Client: Which residue stands out at this site?

Consultant: A phenylalanine on a target helix, its ring lying against the binder. The target is a RelE/ParE family toxin of a type II toxin-antitoxin system from Spirosomataceae. Every structure and outcome here is computed, with no measured affinity behind it.

Client: The target sequence is: MGGRKIIVRQSVADSIAGIAWFIESKGLVKTAEKFSDSVYDFLEKLGQPLREYNVCRDPDRALLGYKCVVFKKKYTIVFIESTDELLICEFIPSKLIYW

The starting 94-residue minibinder is: NNLTPDEQLDRISGQIAIFMLVQNAYNAYVAANGEDLKAEVAAKRDEVIRHLQRLPPGGDWSPVLAAFLRFIRFFPPDEQERYLGLFLRVVDDQ

The two are predicted to dock like this:
Amino acid sequence: MGGRKIIVRQSVADSIAGIAWFIESKGLVKTAEKFSDSVYDFLEKLGQPLREYNVCRDPDRALLGYKCVVFKKKYTIVFIESTDELLICEFIPSKLIYW
Amino acid sequence: NNLTPDEQLDRISGQIAIFMLVQNAYNAYVAANGEDLKAEVAAKRDEVIRHLQRLPPGGDWSPVLAAFLRFIRFFPPDEQERYLGLFLRVVDDQ
């Protein structure tokens, strides 16, 4: 009855890994690890009880009822809420959504 | 270089965004065996080109070049030349 389970799509895990790889390729190994760990920690916290989320601002996702939250100012996490779960659908740099 | 991890991330956030745009397109073409007969695959290429056309010239996008070169190999040589020209215009400040 408390928090909700976080389910992460494989495509989202791949996106996080790709960003971490890019950061690492620039020689920023510790920053890549911290980025990846920070994302998964943030995702887990989205399932905490009594958290309320806004529908996405972009028209296409808003029409479909997707929820959006911002991670570290520059990334948007897109998910579907249900009674027992949050399904994490996208992890994407915000400027690729918000023109 | 005394930047914190968050400061390092902020400094490269634009490069990360363009890298992911290109990488997503590349992955879509790999999954489609290099074919873009499906509109959803071709839309990924179009999205890459659209974002490149909107970028101000003179940015440091050289770290994304390798990913971009891998992606455009899916296309005929004349298209590769055209797409590379668009990318180099963004990198080179006019």

How do they meet?

Consultant: Mainly through binder helix 1, which runs past that phenylalanine, F22, and reaches target P93 and L96. Each design is compared with the parent, the best so far.

Client: How does S13Y with M20F, both in helix 1, stack up against the starting design?

Consultant: Ahead in predicted binding, so it becomes the parent. Binder S13 only rests on target K74, whereas Y13 also packs against Y75, P93 and K95 and hydrogen-bonds to the backbone of K74, S94 and K95. Binder F20 keeps methionine's contacts with target S15, I19 and P93, adding I92 and L96. Both rings plausibly fill spare room, but their contributions cannot be separated here.

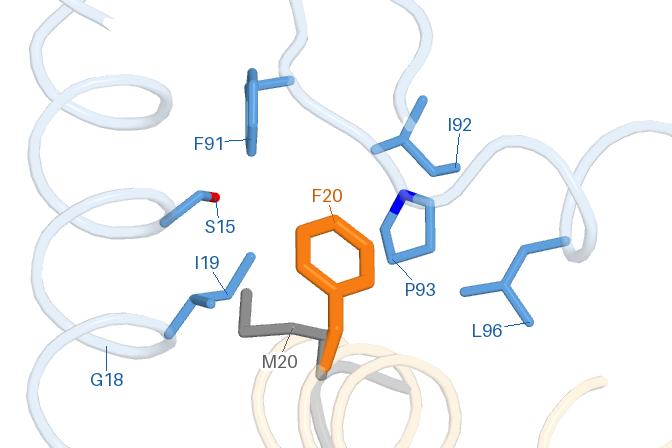
M20F beside target I19, I92, P93 and L96, with the old side chain gray, the new one orange and target residues blue. Here and below, any dashes link polar atoms that lie close in one sampled model; the text counts only contacts that most of the models share.

Client: What happens to affinity with H51W, in helix 2?

Consultant: Predicted affinity holds steady, and the parent stays. The histidine touches target L96 and W99, while the tryptophan touches K95 and L96. The larger ring seems to trade one neighbor for another.

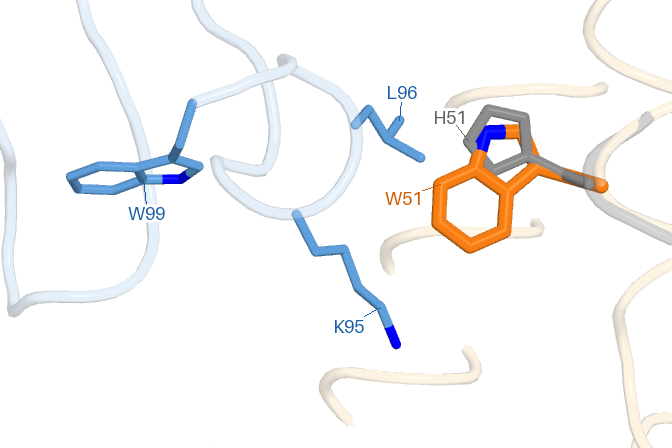
H51W with target K95, L96 and W99.

Client: Does L9Y, in helix 1, improve binding?

Consultant: No, predicted binding declines sharply. The leucine nestles against target I23, T31 and F35. Tyrosine keeps I23 but turns toward K74 and Y75, hydrogen-bonding to the latter. Binder P5 also loses its packing, and binder D6 its salt bridge to target K72. The ring is probably too bulky for this spot.

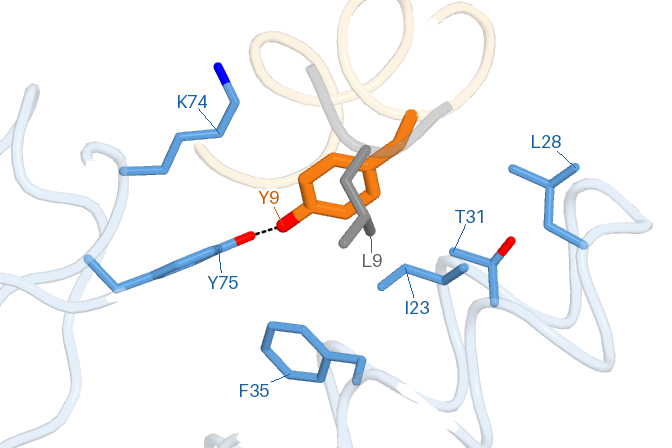
L9Y among target I23, T31, F35, K74 and Y75.

Client: In which direction do Q8M and Q15E, both in helix 1, push binding?

Consultant: Downward, by prediction. Binder M8 still touches target L28 but cannot make glutamine's hydrogen bond to T31. Binder E15 stays on target F22 and replaces a hydrogen bond to K26 with a salt bridge. An exposed charge pair may repay little, though either substitution could be responsible.

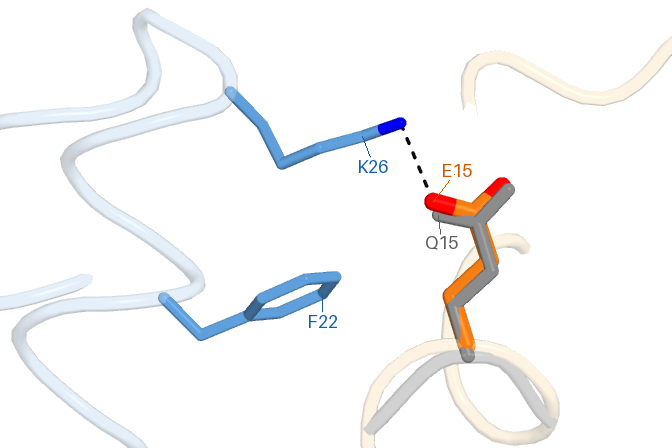
Q15E with target F22 and K26.

Client: How does P5Y with I12E, also in helix 1, compare with the parent?

Consultant: It is predicted to fall far behind. Binder Y5 retains proline's contacts with target T31 and K34 and adds K30. Binder E12 still lies against target K26 and gains a salt bridge to it. These contacts don't explain the drop. Losing a proline suited to the helix's start, or a greasy partner for the lysine's stem, might.

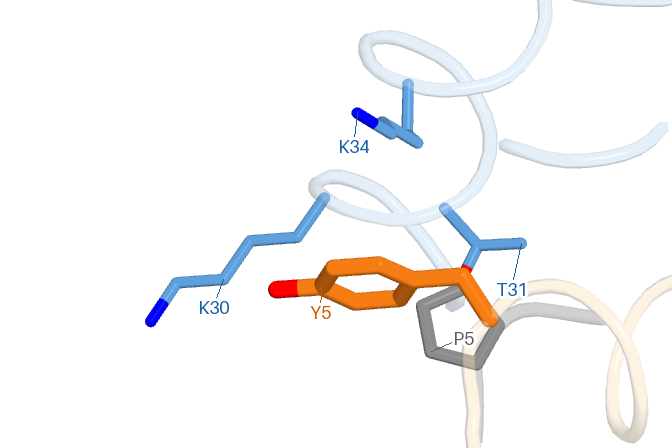
P5Y with target K30, T31 and K34.

Client: What happens to affinity with P5K and F20Y in that helix?

Consultant: Predicted affinity falls steeply. Binder K5 keeps target T31 and K34 and reaches K30, bringing positive charge among lysines. Binder Y20 gives up target I19 for F91 and carries a hydroxyl into largely nonpolar surroundings. Either could be costly.

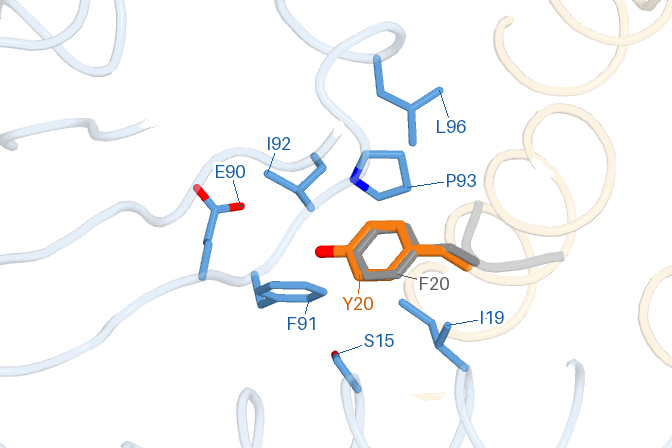
F20Y with target S15, I19, F91, I92, P93 and L96.

Client: Is binding improved by D6Y with Y13N, again in helix 1?

Consultant: No, the prediction is much worse. Binder D6 forms a salt bridge with target K72, whereas Y6 merely grazes K73 and K74. Binder N13 keeps only target K74, losing the tyrosine's backbone hydrogen bonds and wider packing. Two likely anchors go together, so neither takes sole blame.

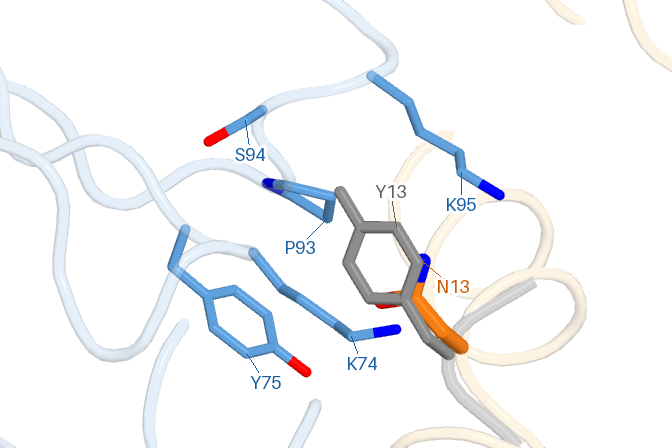
Y13N with target K74, Y75, P93, S94 and K95.

Client: Which way does I16A, midway along helix 1, push binding?

Consultant: Upward in the model, making this the new parent. The isoleucine touches target I19, F22 and I23, and alanine only F22. Elsewhere, binder I49 and L52 gain contact with target W21 and F22, and binder D10 forms a salt bridge with target K74. Helix 2 may settle closer, but the local contacts don't explain the gain.

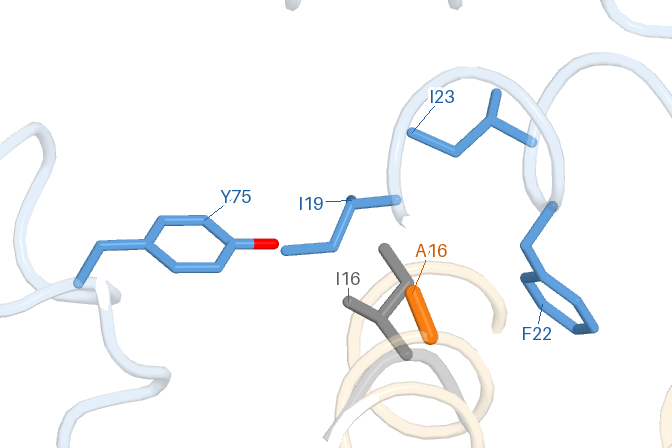
I16A with target I19, F22, I23 and Y75.

Client: Where does L21F in helix 1, with R89Q in helix 4, stand against this parent?

Consultant: Far behind, as computed. Binder F21 keeps leucine's contact with target L96 and adds W99. Binder R89 hydrogen-bonds to the backbone of target K95 and I97 and lies against K95 and Y98, while the shorter Q89 only brushes K95. That loss looks costly, but this pair cannot establish it.

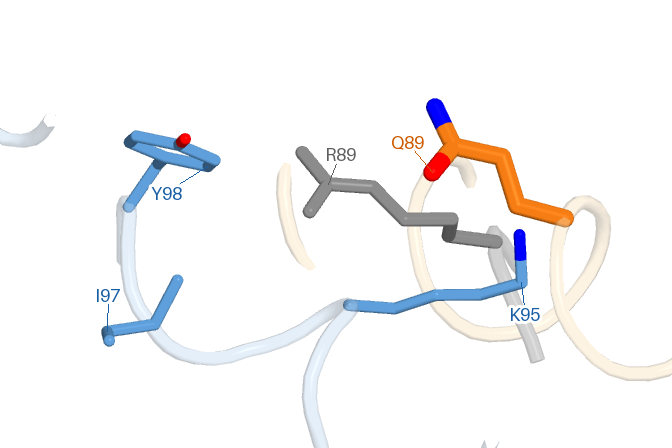
R89Q with target K95, I97 and Y98.

Client: What do Q15M in helix 1 and L55A, in the loop after helix 2, do to affinity?

Consultant: Predicted affinity drops greatly. In the parent, binder Q15 rests on target F22, and both its side chain and the backbone of binder L55 hydrogen-bond to target K26. The variant cannot be placed reliably, so its contacts are unknown. Methionine lacks glutamine's amide, and alanine might loosen the loop.

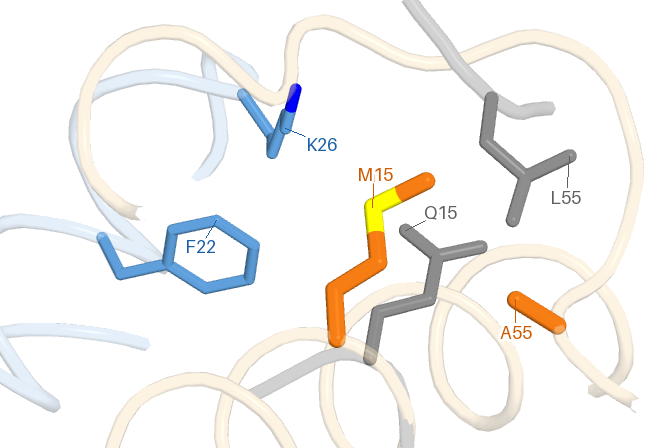
Q15M and L55A with target F22 and K26.

Client: Does Q53K, in helix 2, improve on the parent?

Consultant: No, modelled binding declines. Binder Q53 packs against and hydrogen-bonds to target S25, with a backbone hydrogen bond to K26. Lysine finds no lasting contact, the binder shifts, and its I49 and L52 leave target W21 and F22. Positive charge near target K26 may be unwelcome.

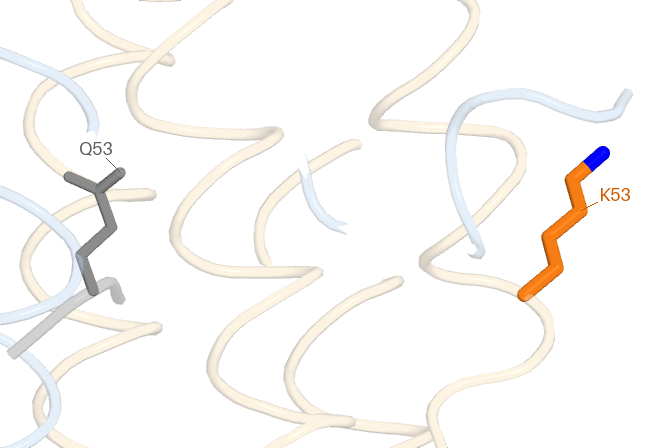
Q53K, with the old binder laid onto the new pose and no target residue near enough to draw.

Client: In which direction does F20L, in helix 1, move binding?

Consultant: Steeply downward, by prediction. In this parent the ring touches target S15, F91, I92, P93 and L96, whereas leucine reaches only S15, I19 and P93, as the original methionine does. This isolated substitution suggests the patch needs an aromatic ring's breadth as well as greasiness.

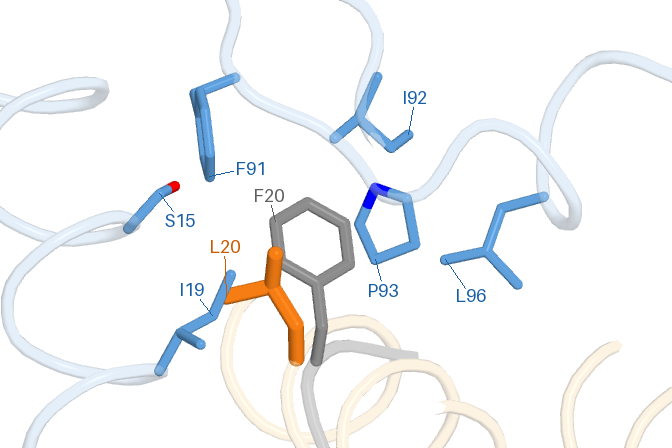
F20L with target S15, I19, F91, I92, P93 and L96.

Client: How does the loop substitution L55F stack up?

Consultant: Far behind the parent in predicted binding. The backbone hydrogen bond from binder L55 to target K26 disappears, and phenylalanine makes no consistent target contact. Since that bond uses the backbone, leucine probably helps by shaping the loop, which could also fit the earlier L55A result.

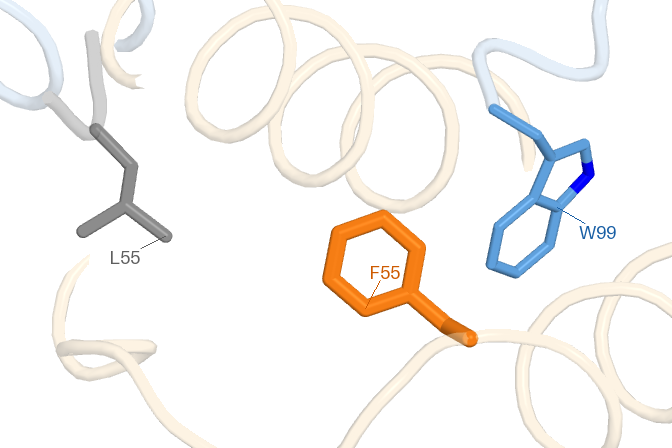
L55F near target W99, with the old binder laid onto the new pose.

Client: What happens to affinity with L21F alone, in helix 1?

Consultant: Computed affinity falls a long way. Leucine and phenylalanine both touch target L96, so the contacts offer no explanation, though the ring may fit poorly. This substitution suffices for a large loss, leaving the cost of R89Q unknown.

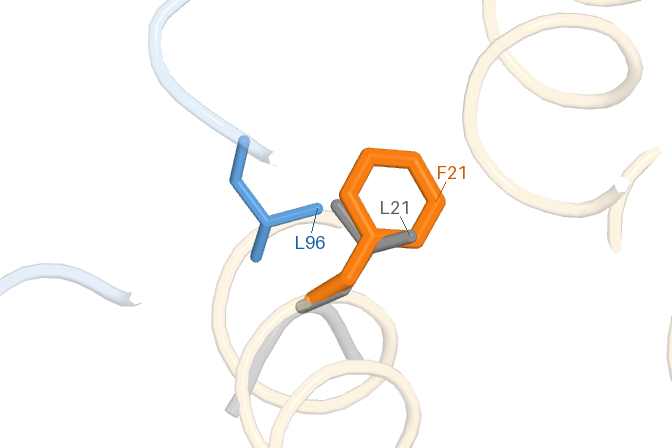
L21F with target L96.

Client: Do A17M and F20W, both in helix 1, improve binding?

Consultant: No, predicted binding is on a par, and the parent stays. Binder M17 extends alanine's contact with target P93 to K74 and K95. Binder W20 keeps target I92, P93 and L96, and hydrogen-bonds to S15 and the F91 backbone. A larger ring seems tolerable, although the substitutions could offset each other.

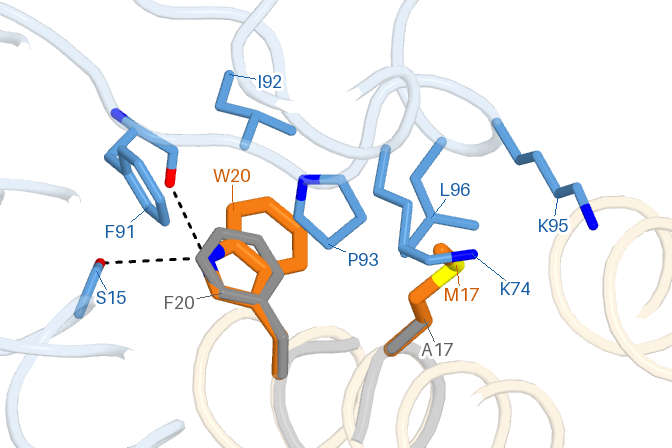
F20W and A17M with target S15, K74, F91, I92, P93, K95 and L96.

Client: Which way do A16I in helix 1 and G85A in helix 4 push binding?

Consultant: Upward, as predicted, and both pass into the new parent. Binder I16 regains target I19 and I23 alongside F22. Binder G85 skims target Y98, while A85 has no persistent contact. Since removing this isoleucine helps earlier, its return is a doubtful explanation. Alanine may steady helix 4, as it favors helices more than glycine does, but the contacts cannot show that.

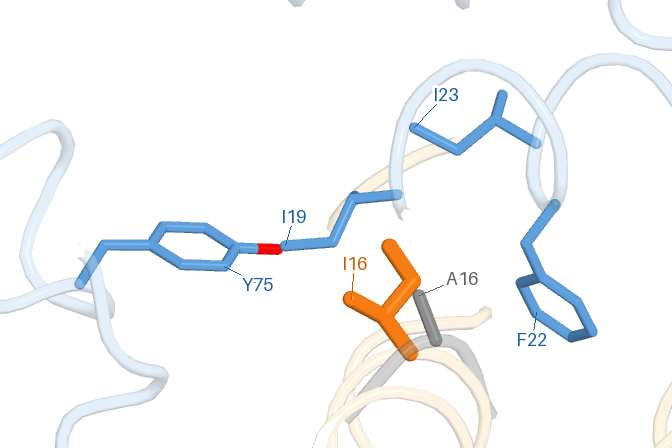
A16I with target I19, F22, I23 and Y75.

Client: How does I16K, at that same helix 1 position, compare?

Consultant: Behind the parent, in the prediction. Lysine keeps isoleucine's contacts with target I19, F22 and I23 and adds a hydrogen bond to Y75. Burying a charge probably costs more than that bond returns, consistent with nonpolar alanine and isoleucine both being accommodated.

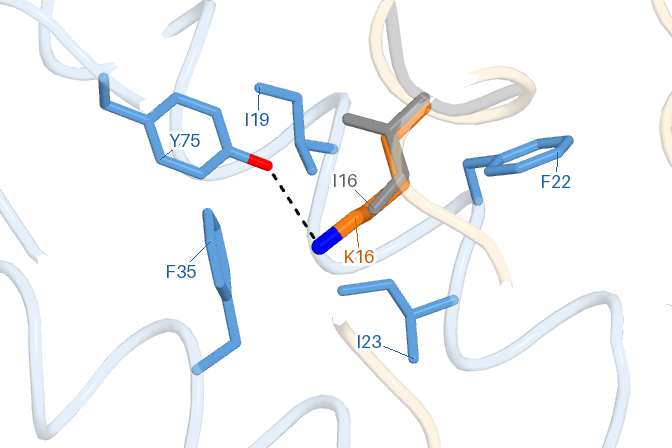
I16K with target I19, F22, I23, F35 and Y75.

Client: Which design is best overall?

Consultant: The one carrying S13Y, M20F and G85A, with I16 restored. Its interface is confidently modelled, and its predicted binding is far better than the start's.

Its sequence is: NNLTPDEQLDRIYGQIAIFFLVQNAYNAYVAANGEDLKAEVAAKRDEVIRHLQRLPPGGDWSPVLAAFLRFIRFFPPDEQERYLALFLRVVDDQ

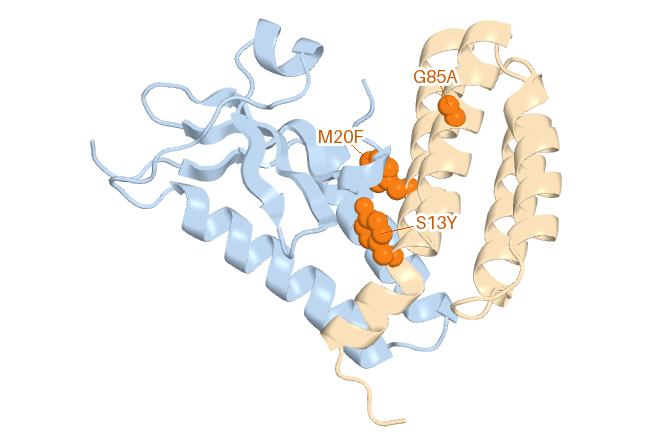
The final complex, with the target pale blue, the binder pale orange and side chains differing from the start as orange spheres.

Client: What does this target want from a binder?

Consultant: The predictions favor aromatic rings on binder helix 1: tyrosine at 13, reaching the target backbone at K74, S94 and K95, and phenylalanine at 20, covering I92, P93 and L96. The support for 20 is firmer, because 13 is never changed alone. They favor leucine at binder 9 and 21, and a nonpolar residue at 16, facing target F22.

Around target S25 and K26, they favor binder Q53 and L55, which make hydrogen bonds there. Binder P5, D6, Q8, I12, Q15 and R89 look worth keeping and A85 worth including, though all are tested only in pairs.

They disfavor aromatic bulk at binder 9, 21 and 55, leucine at 20, and lysine at 16 or 53. An added salt bridge or hydrogen bond is no assurance of better predicted binding when the side chain fits its surroundings poorly.